Side-chain replacements in a nanobody against a bacterial fibronectin type-III domain-containing protein

The target was a bacterial fibronectin type-III domain-containing protein: MTSRNAASVLPKAPVDLMAVVVGGSQVILAWSECGAGGLGFRIERAEGTGSAGLFSEIGEVGPHVSAFRDGSVKPSTTYSYRVHAWNATGDSSPSNVVAVTTPQDGTGLPSGKE

The starting nanobody, numbered sequentially along its chain, was: EVQLVESGGGVVQPGGSLRLSCAASGFTFSSYFMHWVRQAPGKGPEWVSSILESGDFSLYADSVKGRFTISRDNSKNTLYLQMNSLRPEDTALYYCARTPPRPAFPIHDPRYFDYSSQGTLVTVSS

All structures and outcomes described here were predicted by a model and have not been verified by experiment.

1. The first step combined R102D and I107V in the binder's third complementarity-determining region (CDR3), and the modelled interaction got weaker. The backbone of Arg102 had hydrogen-bonded to target Arg69, while Ile107 had rested against target Ile28, Ala67, Phe68 and Arg69. The variant could not be placed reliably. Valine may have filled that patch less well, but its effect could not be separated from the charge reversal.

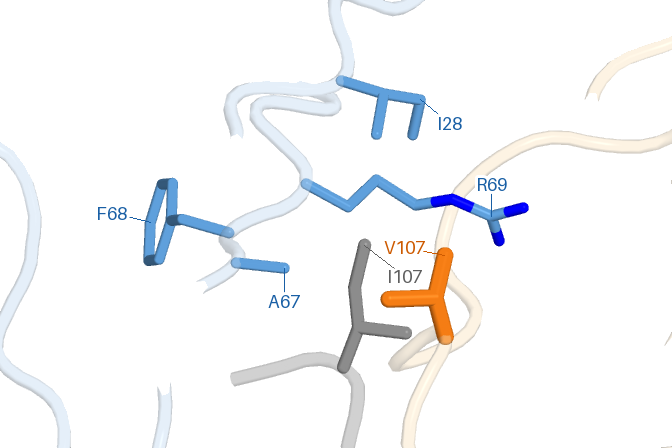
The I107V replacement, with the old side chain in gray, the new one in orange, and target Ile28, Ala67, Phe68 and Arg69 in blue. Throughout, dashed lines are the polar contacts of just the one model drawn; the text counts only contacts that most of the models share.

2. E53S, in CDR2 of the starting design, was predicted to diminish binding. Glu53 had only grazed target Gln26 and Arg69, and the serine variant had no well-defined position. An acidic side chain near the arginine may have offered an attraction that a short, neutral one could not.

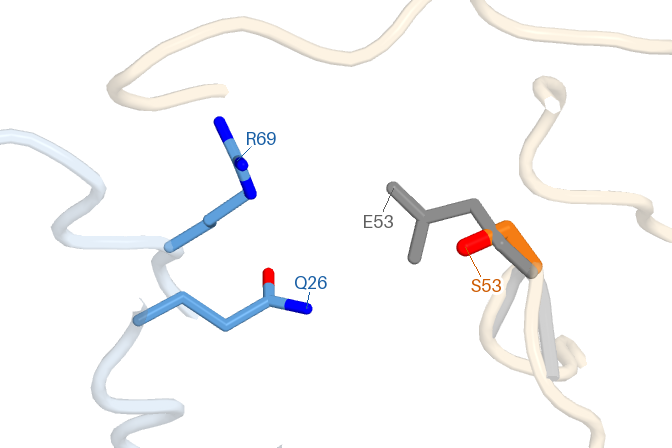
E53S beside target Gln26 and Arg69, overlaid on the working design's pose.

3. With I107M in CDR3, computed binding stayed about the same, and isoleucine was retained. Methionine preserved the contacts with target Ile28, Ala67 and Phe68 and the backbone hydrogen bond with Ala67, but not the contact with Arg69. The binder shifted: its Phe57 left target Met18, and target Arg69 lost a hydrogen bond with Arg102 and packing from Phe105. The site apparently tolerated another large aliphatic side chain.

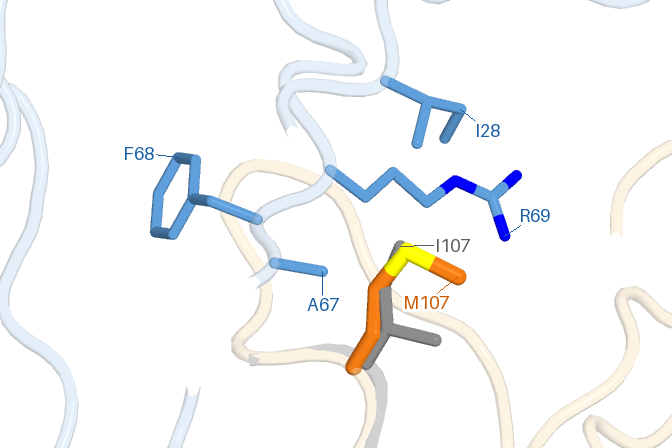
I107M among target Ile28, Ala67, Phe68 and Arg69.

4. The CDR1 replacement F33E was computed to be unfavorable. Phe33 had lain against target Arg69, and with glutamate the model found no dependable arrangement. Although an acid can pair with arginine, the broad face of an aromatic ring seemed to suit this position better.

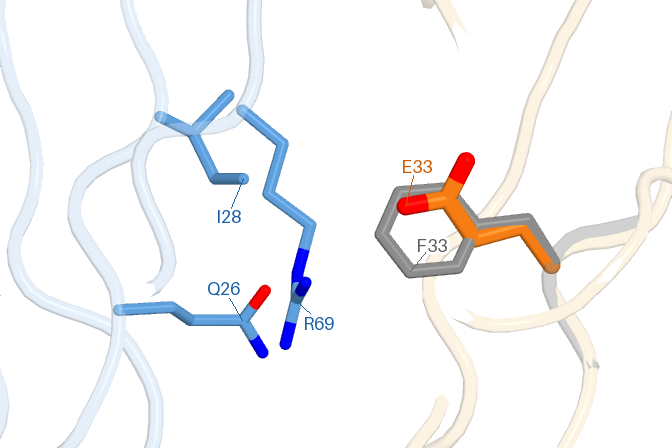
F33E near target Gln26, Ile28 and Arg69, superimposed on the working design's pose.

5. When L52R in CDR2 was paired with H108F in CDR3, computed binding went down. Leu52 had touched target Val22 and Ile28, and His108 had lain on target Val65 while hydrogen-bonding to Ser66. The new contacts were uncertain. Either a charge beside a hydrophobic patch or the removal of hydrogen-bonding groups could have been responsible.

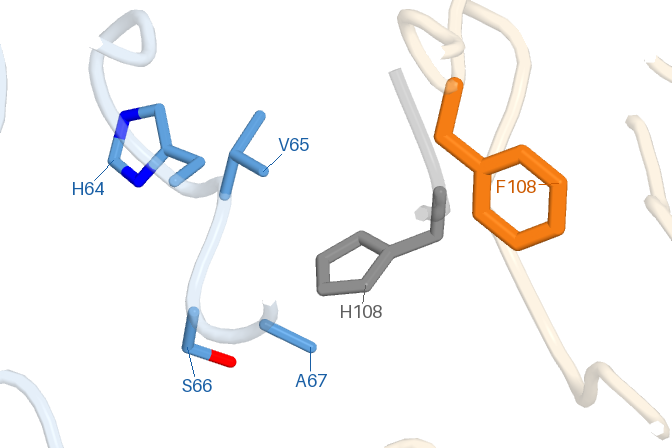
H108F with target His64, Val65, Ser66 and Ala67, shown in the working design's pose.

6. F33E together with H108Y weakened the modelled interaction, and no convincing complex emerged. The pair removed the ring next to target Arg69 and enlarged the one next to target Ser66. Since F33E had been unfavorable alone, the result said little about tyrosine.

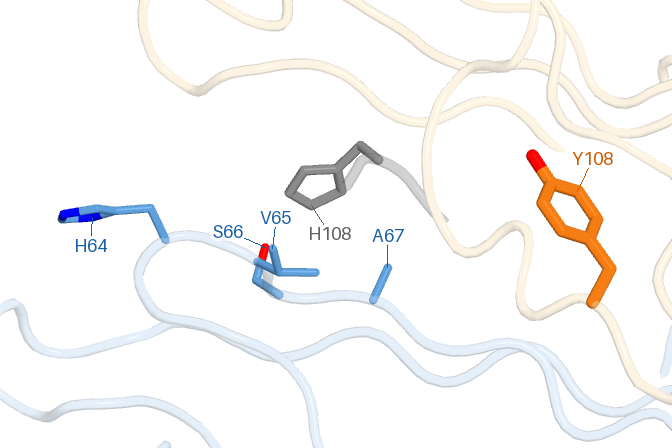
H108Y laid onto the working design's pose, alongside target His64 through Ala67.

7. On its own, H108F was predicted to diminish binding, leaving the binder's placement unresolved. Phenylalanine is aromatic like histidine but lacks its ring nitrogens. This suggested that the hydrogen bonds to target Ser66 mattered more here than a ring to cover target Val65.

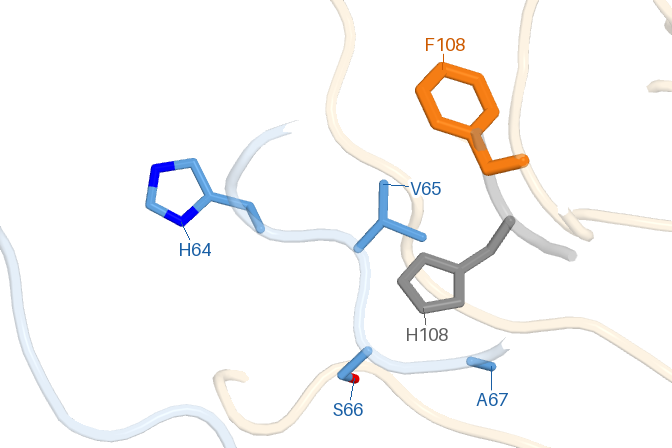
H108F next to target His64, Val65, Ser66 and Ala67.

8. R111T, late in CDR3, lowered computed binding. Arg111 had made only glancing contact with target Gly62, and the threonine variant could not be positioned with confidence. So slight a contact did not explain the loss.

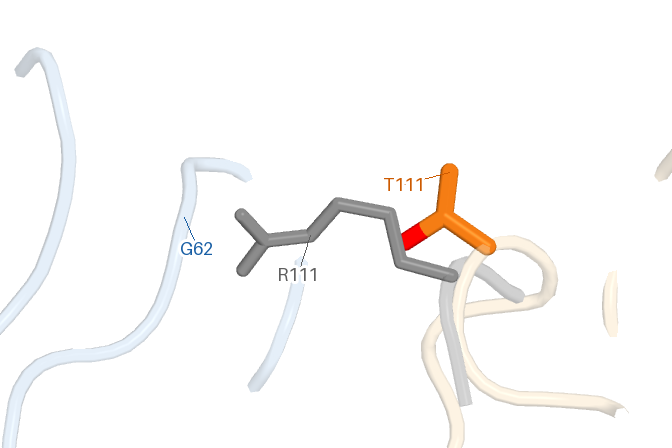
R111T and target Gly62, with the variant set in the working design's pose.

9. The modelled interaction became weaker with F57I in CDR2. Phe57 had spanned a hydrophobic surface formed by target Met18, Val20 and Ile28. No reliable geometry was obtained for isoleucine, but because it too is nonpolar, the reach and flat shape of the ring probably counted.

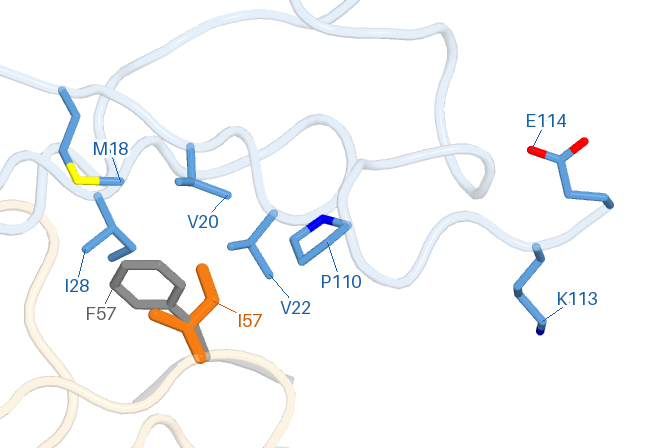
F57I with nearby target residues, including Met18, Val20, Val22 and Ile28.

10. Combining F57G with R102S was computed to be unfavorable and gave no settled binding mode. Glycine removed the whole side chain that had covered target Met18, Val20 and Ile28, whereas serine kept the backbone through which Arg102 had met target Arg69. Loss of the ring was a plausible cause, although neither replacement was isolated.

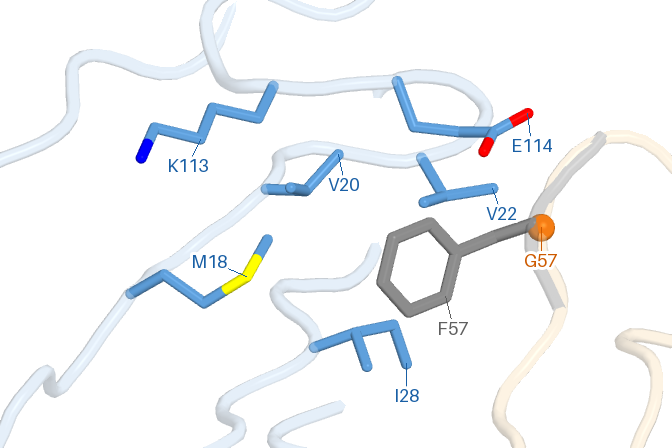
F57G overlaid on the working design's pose, near target residues including Met18, Val20, Val22 and Ile28.

11. After P103Q in CDR3, computed binding fell. Pro103 had shared a main-chain hydrogen bond with target Gly71. Glutamine could in principle do the same, and its placement was too uncertain to show what had changed, so the contacts left this result unexplained.

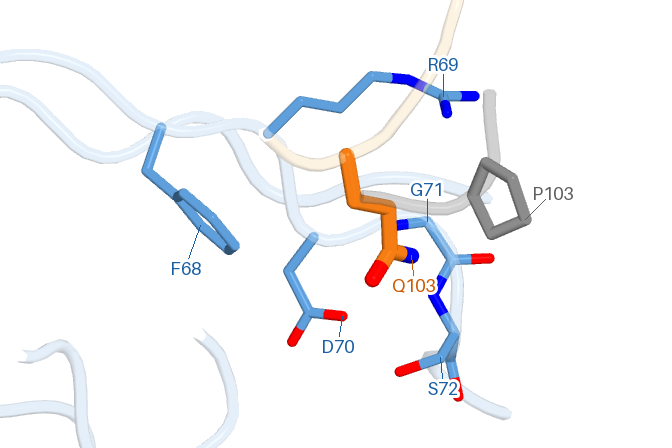
P103Q beside target Phe68 through Ser72, drawn in the working design's pose.

12. L59A, on the strand following the CDR2 loop, was predicted to reduce binding. Leu59 had lightly brushed target Ala30 and Ala67, and the alanine variant lacked a clear orientation. Leucine may have supplied nonpolar cover at the rim of the interface that a methyl group could not.

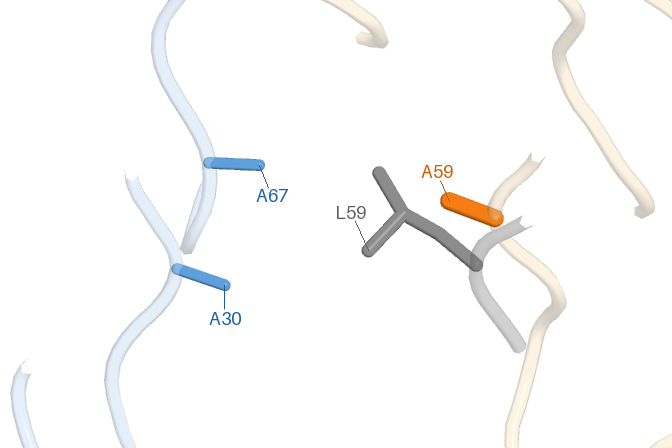
L59A opposite target Ala30 and Ala67.

13. D56G in CDR2 made the modelled interaction weaker, with no trustworthy fit to the target. Asp56 had made no consistent contact across the interface, so any explanation was indirect. Glycine might have loosened the loop that presented the neighboring Phe57.

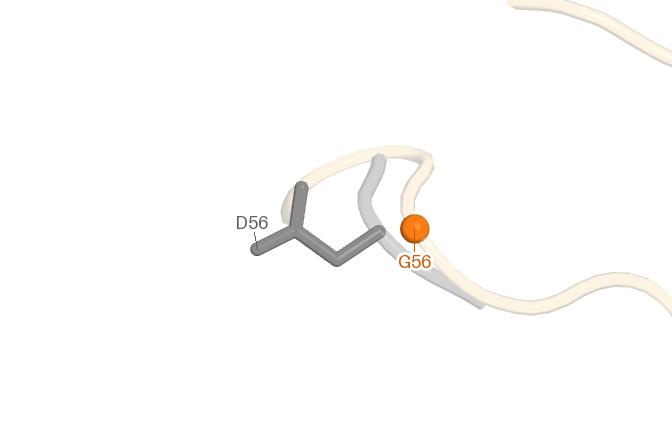
D56G, with no target residue close enough to be drawn.

14. The adjacent replacements R102D and P103I were together computed to be unfavorable. The original residues had used their backbones to bond with target Arg69 and Gly71, and the variant's contacts could not be established. A reversed charge or a β-branched side chain may have disturbed this stretch of CDR3. The starting sequence remained the working design.

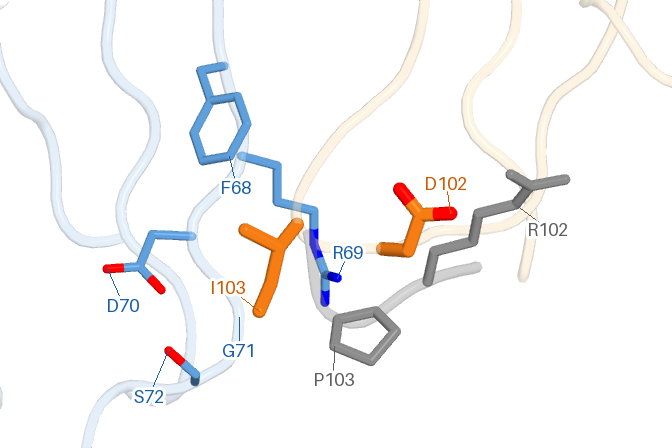
R102D and P103I near target Phe68 through Ser72, superimposed on the working design's pose.

15. P103L with A104N was predicted to boost binding, and this variant became the working design. Leu103 kept the main-chain hydrogen bond with target Gly71 and added packing against Gly71 and Ser72. Asn104 touched target Phe68, as alanine had, and also hydrogen-bonded to the backbone of Gly71. Both changes plausibly secured CDR3 against this target loop, but neither could be credited alone.

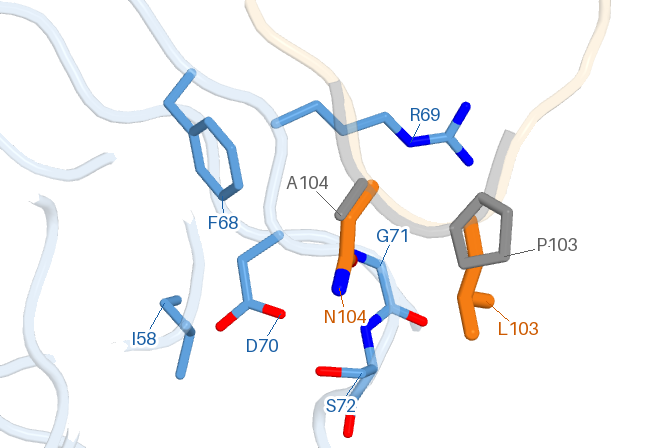
P103L and A104N with target Ile58 and Phe68 through Ser72.

16. Introducing N104D and P106L made the modelled interaction far weaker, and the pair was not kept. Asn104 had bonded to the backbone of target Gly71, and Pro106 had sat against target Val61; the variant had no credible placement. Aspartate lacks the hydrogen-bond donor of asparagine, and leucine lacks the backbone constraint of proline, so either could have unsettled the loop.

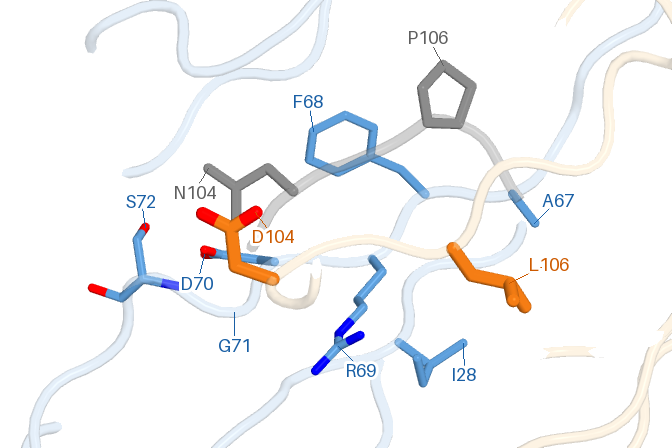
N104D and P106L in the working design's pose, with target Ile28 and Ala67 through Ser72.

17. With H108N, computed binding went up sharply, and the replacement was carried forward. Asparagine no longer packed against target Ser66 but kept the hydrogen bonds to it and the contact with Val65, and it added a hydrogen bond to the backbone of target Ala67. Binder Pro106 also came to touch Val65. Taken with H108F, this suggested that a compact polar group suited the site better than a ring.

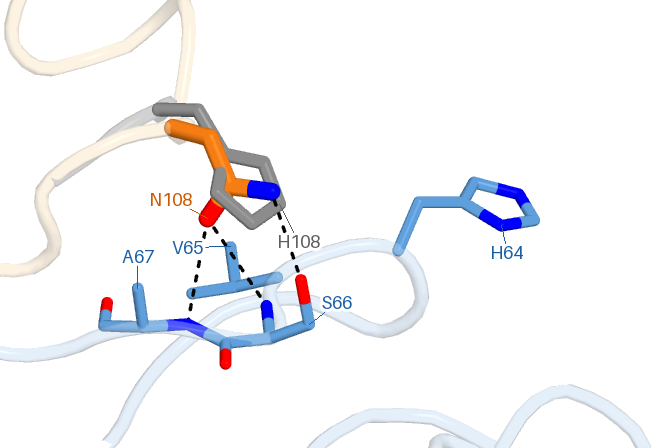
H108N alongside target His64, Val65, Ser66 and Ala67.

18. L103E left the modelled interaction essentially unchanged, so leucine stayed in the working design. Both residues formed hydrogen bonds from their backbones to target Arg69 and Gly71, and both lay against Gly71 and Ser72. In this background, position 103 apparently did not need a hydrophobic side chain.

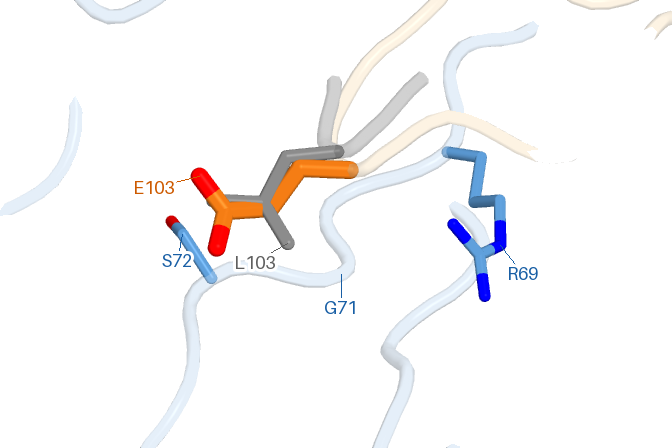
L103E near target Arg69, Gly71 and Ser72.

19. The CDR2 replacement L52V was computed to be favorable and was adopted. Valine kept the contact with target Val22 and gave up that with Ile28, while binder Phe33 gained one with target Gln26. The shorter side chain may have let its neighbors settle more closely while keeping the patch nonpolar.

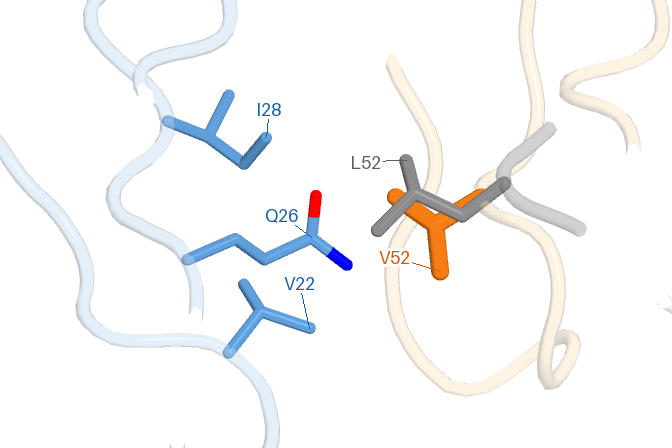
L52V with target Val22, Gln26 and Ile28.

The best design of the series carried L52V, P103L, A104N and H108N. Its modelled interaction was far stronger than that of the starting design, and its interface was predicted with confidence.

Its sequence was: EVQLVESGGGVVQPGGSLRLSCAASGFTFSSYFMHWVRQAPGKGPEWVSSIVESGDFSLYADSVKGRFTISRDNSKNTLYLQMNSLRPEDTALYYCARTPPRLNFPINDPRYFDYSSQGTLVTVSS

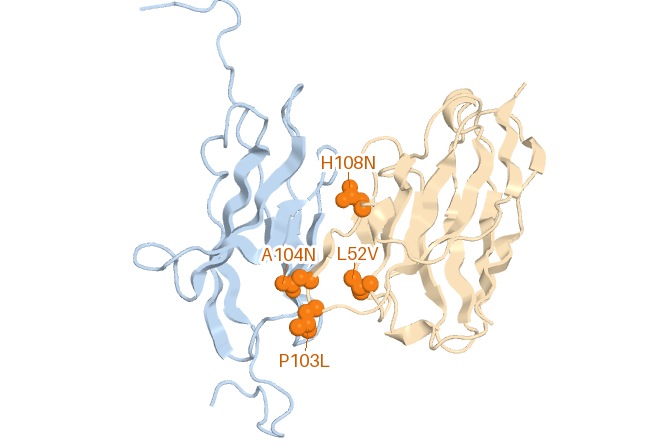
The whole final complex, with the target in pale blue, the binder in pale orange, and side chains that differ from the start as orange spheres.

Overall, the predictions favored a binder whose CDR3 ran along target Val65 to Ser72, with the backbones of binder residues 103, 105 and 107 hydrogen-bonded to those of target Gly71, Arg69 and Ala67, respectively. The clearest preference was for asparagine at binder position 108, where a small amide could bond with target Ser66 and Ala67. Position 107 accepted isoleucine or methionine against target Ile28 and Phe68. Position 103 accepted leucine or glutamate alongside Asn104, although glutamine had been unfavorable in the starting background. Binder Phe105, Pro106 and Asp109 added packing but were never varied alone.

Outside CDR3, the predictions favored aromatic rings at binder position 33, against target Gln26, Ile28 and Arg69, and at position 57, over target Val20, Val22 and Ile28. They also favored a small hydrophobic residue at 52 and glutamate at 53, which in the final complex formed a hydrogen bond with target Gln26 and a salt bridge with Arg69. They argued against giving up either ring, placing phenylalanine at 108, pairing Asp104 with Leu106, or shortening binder Glu53, Asp56, Leu59 or Arg111, even though these had made little or no contact with the target at the start.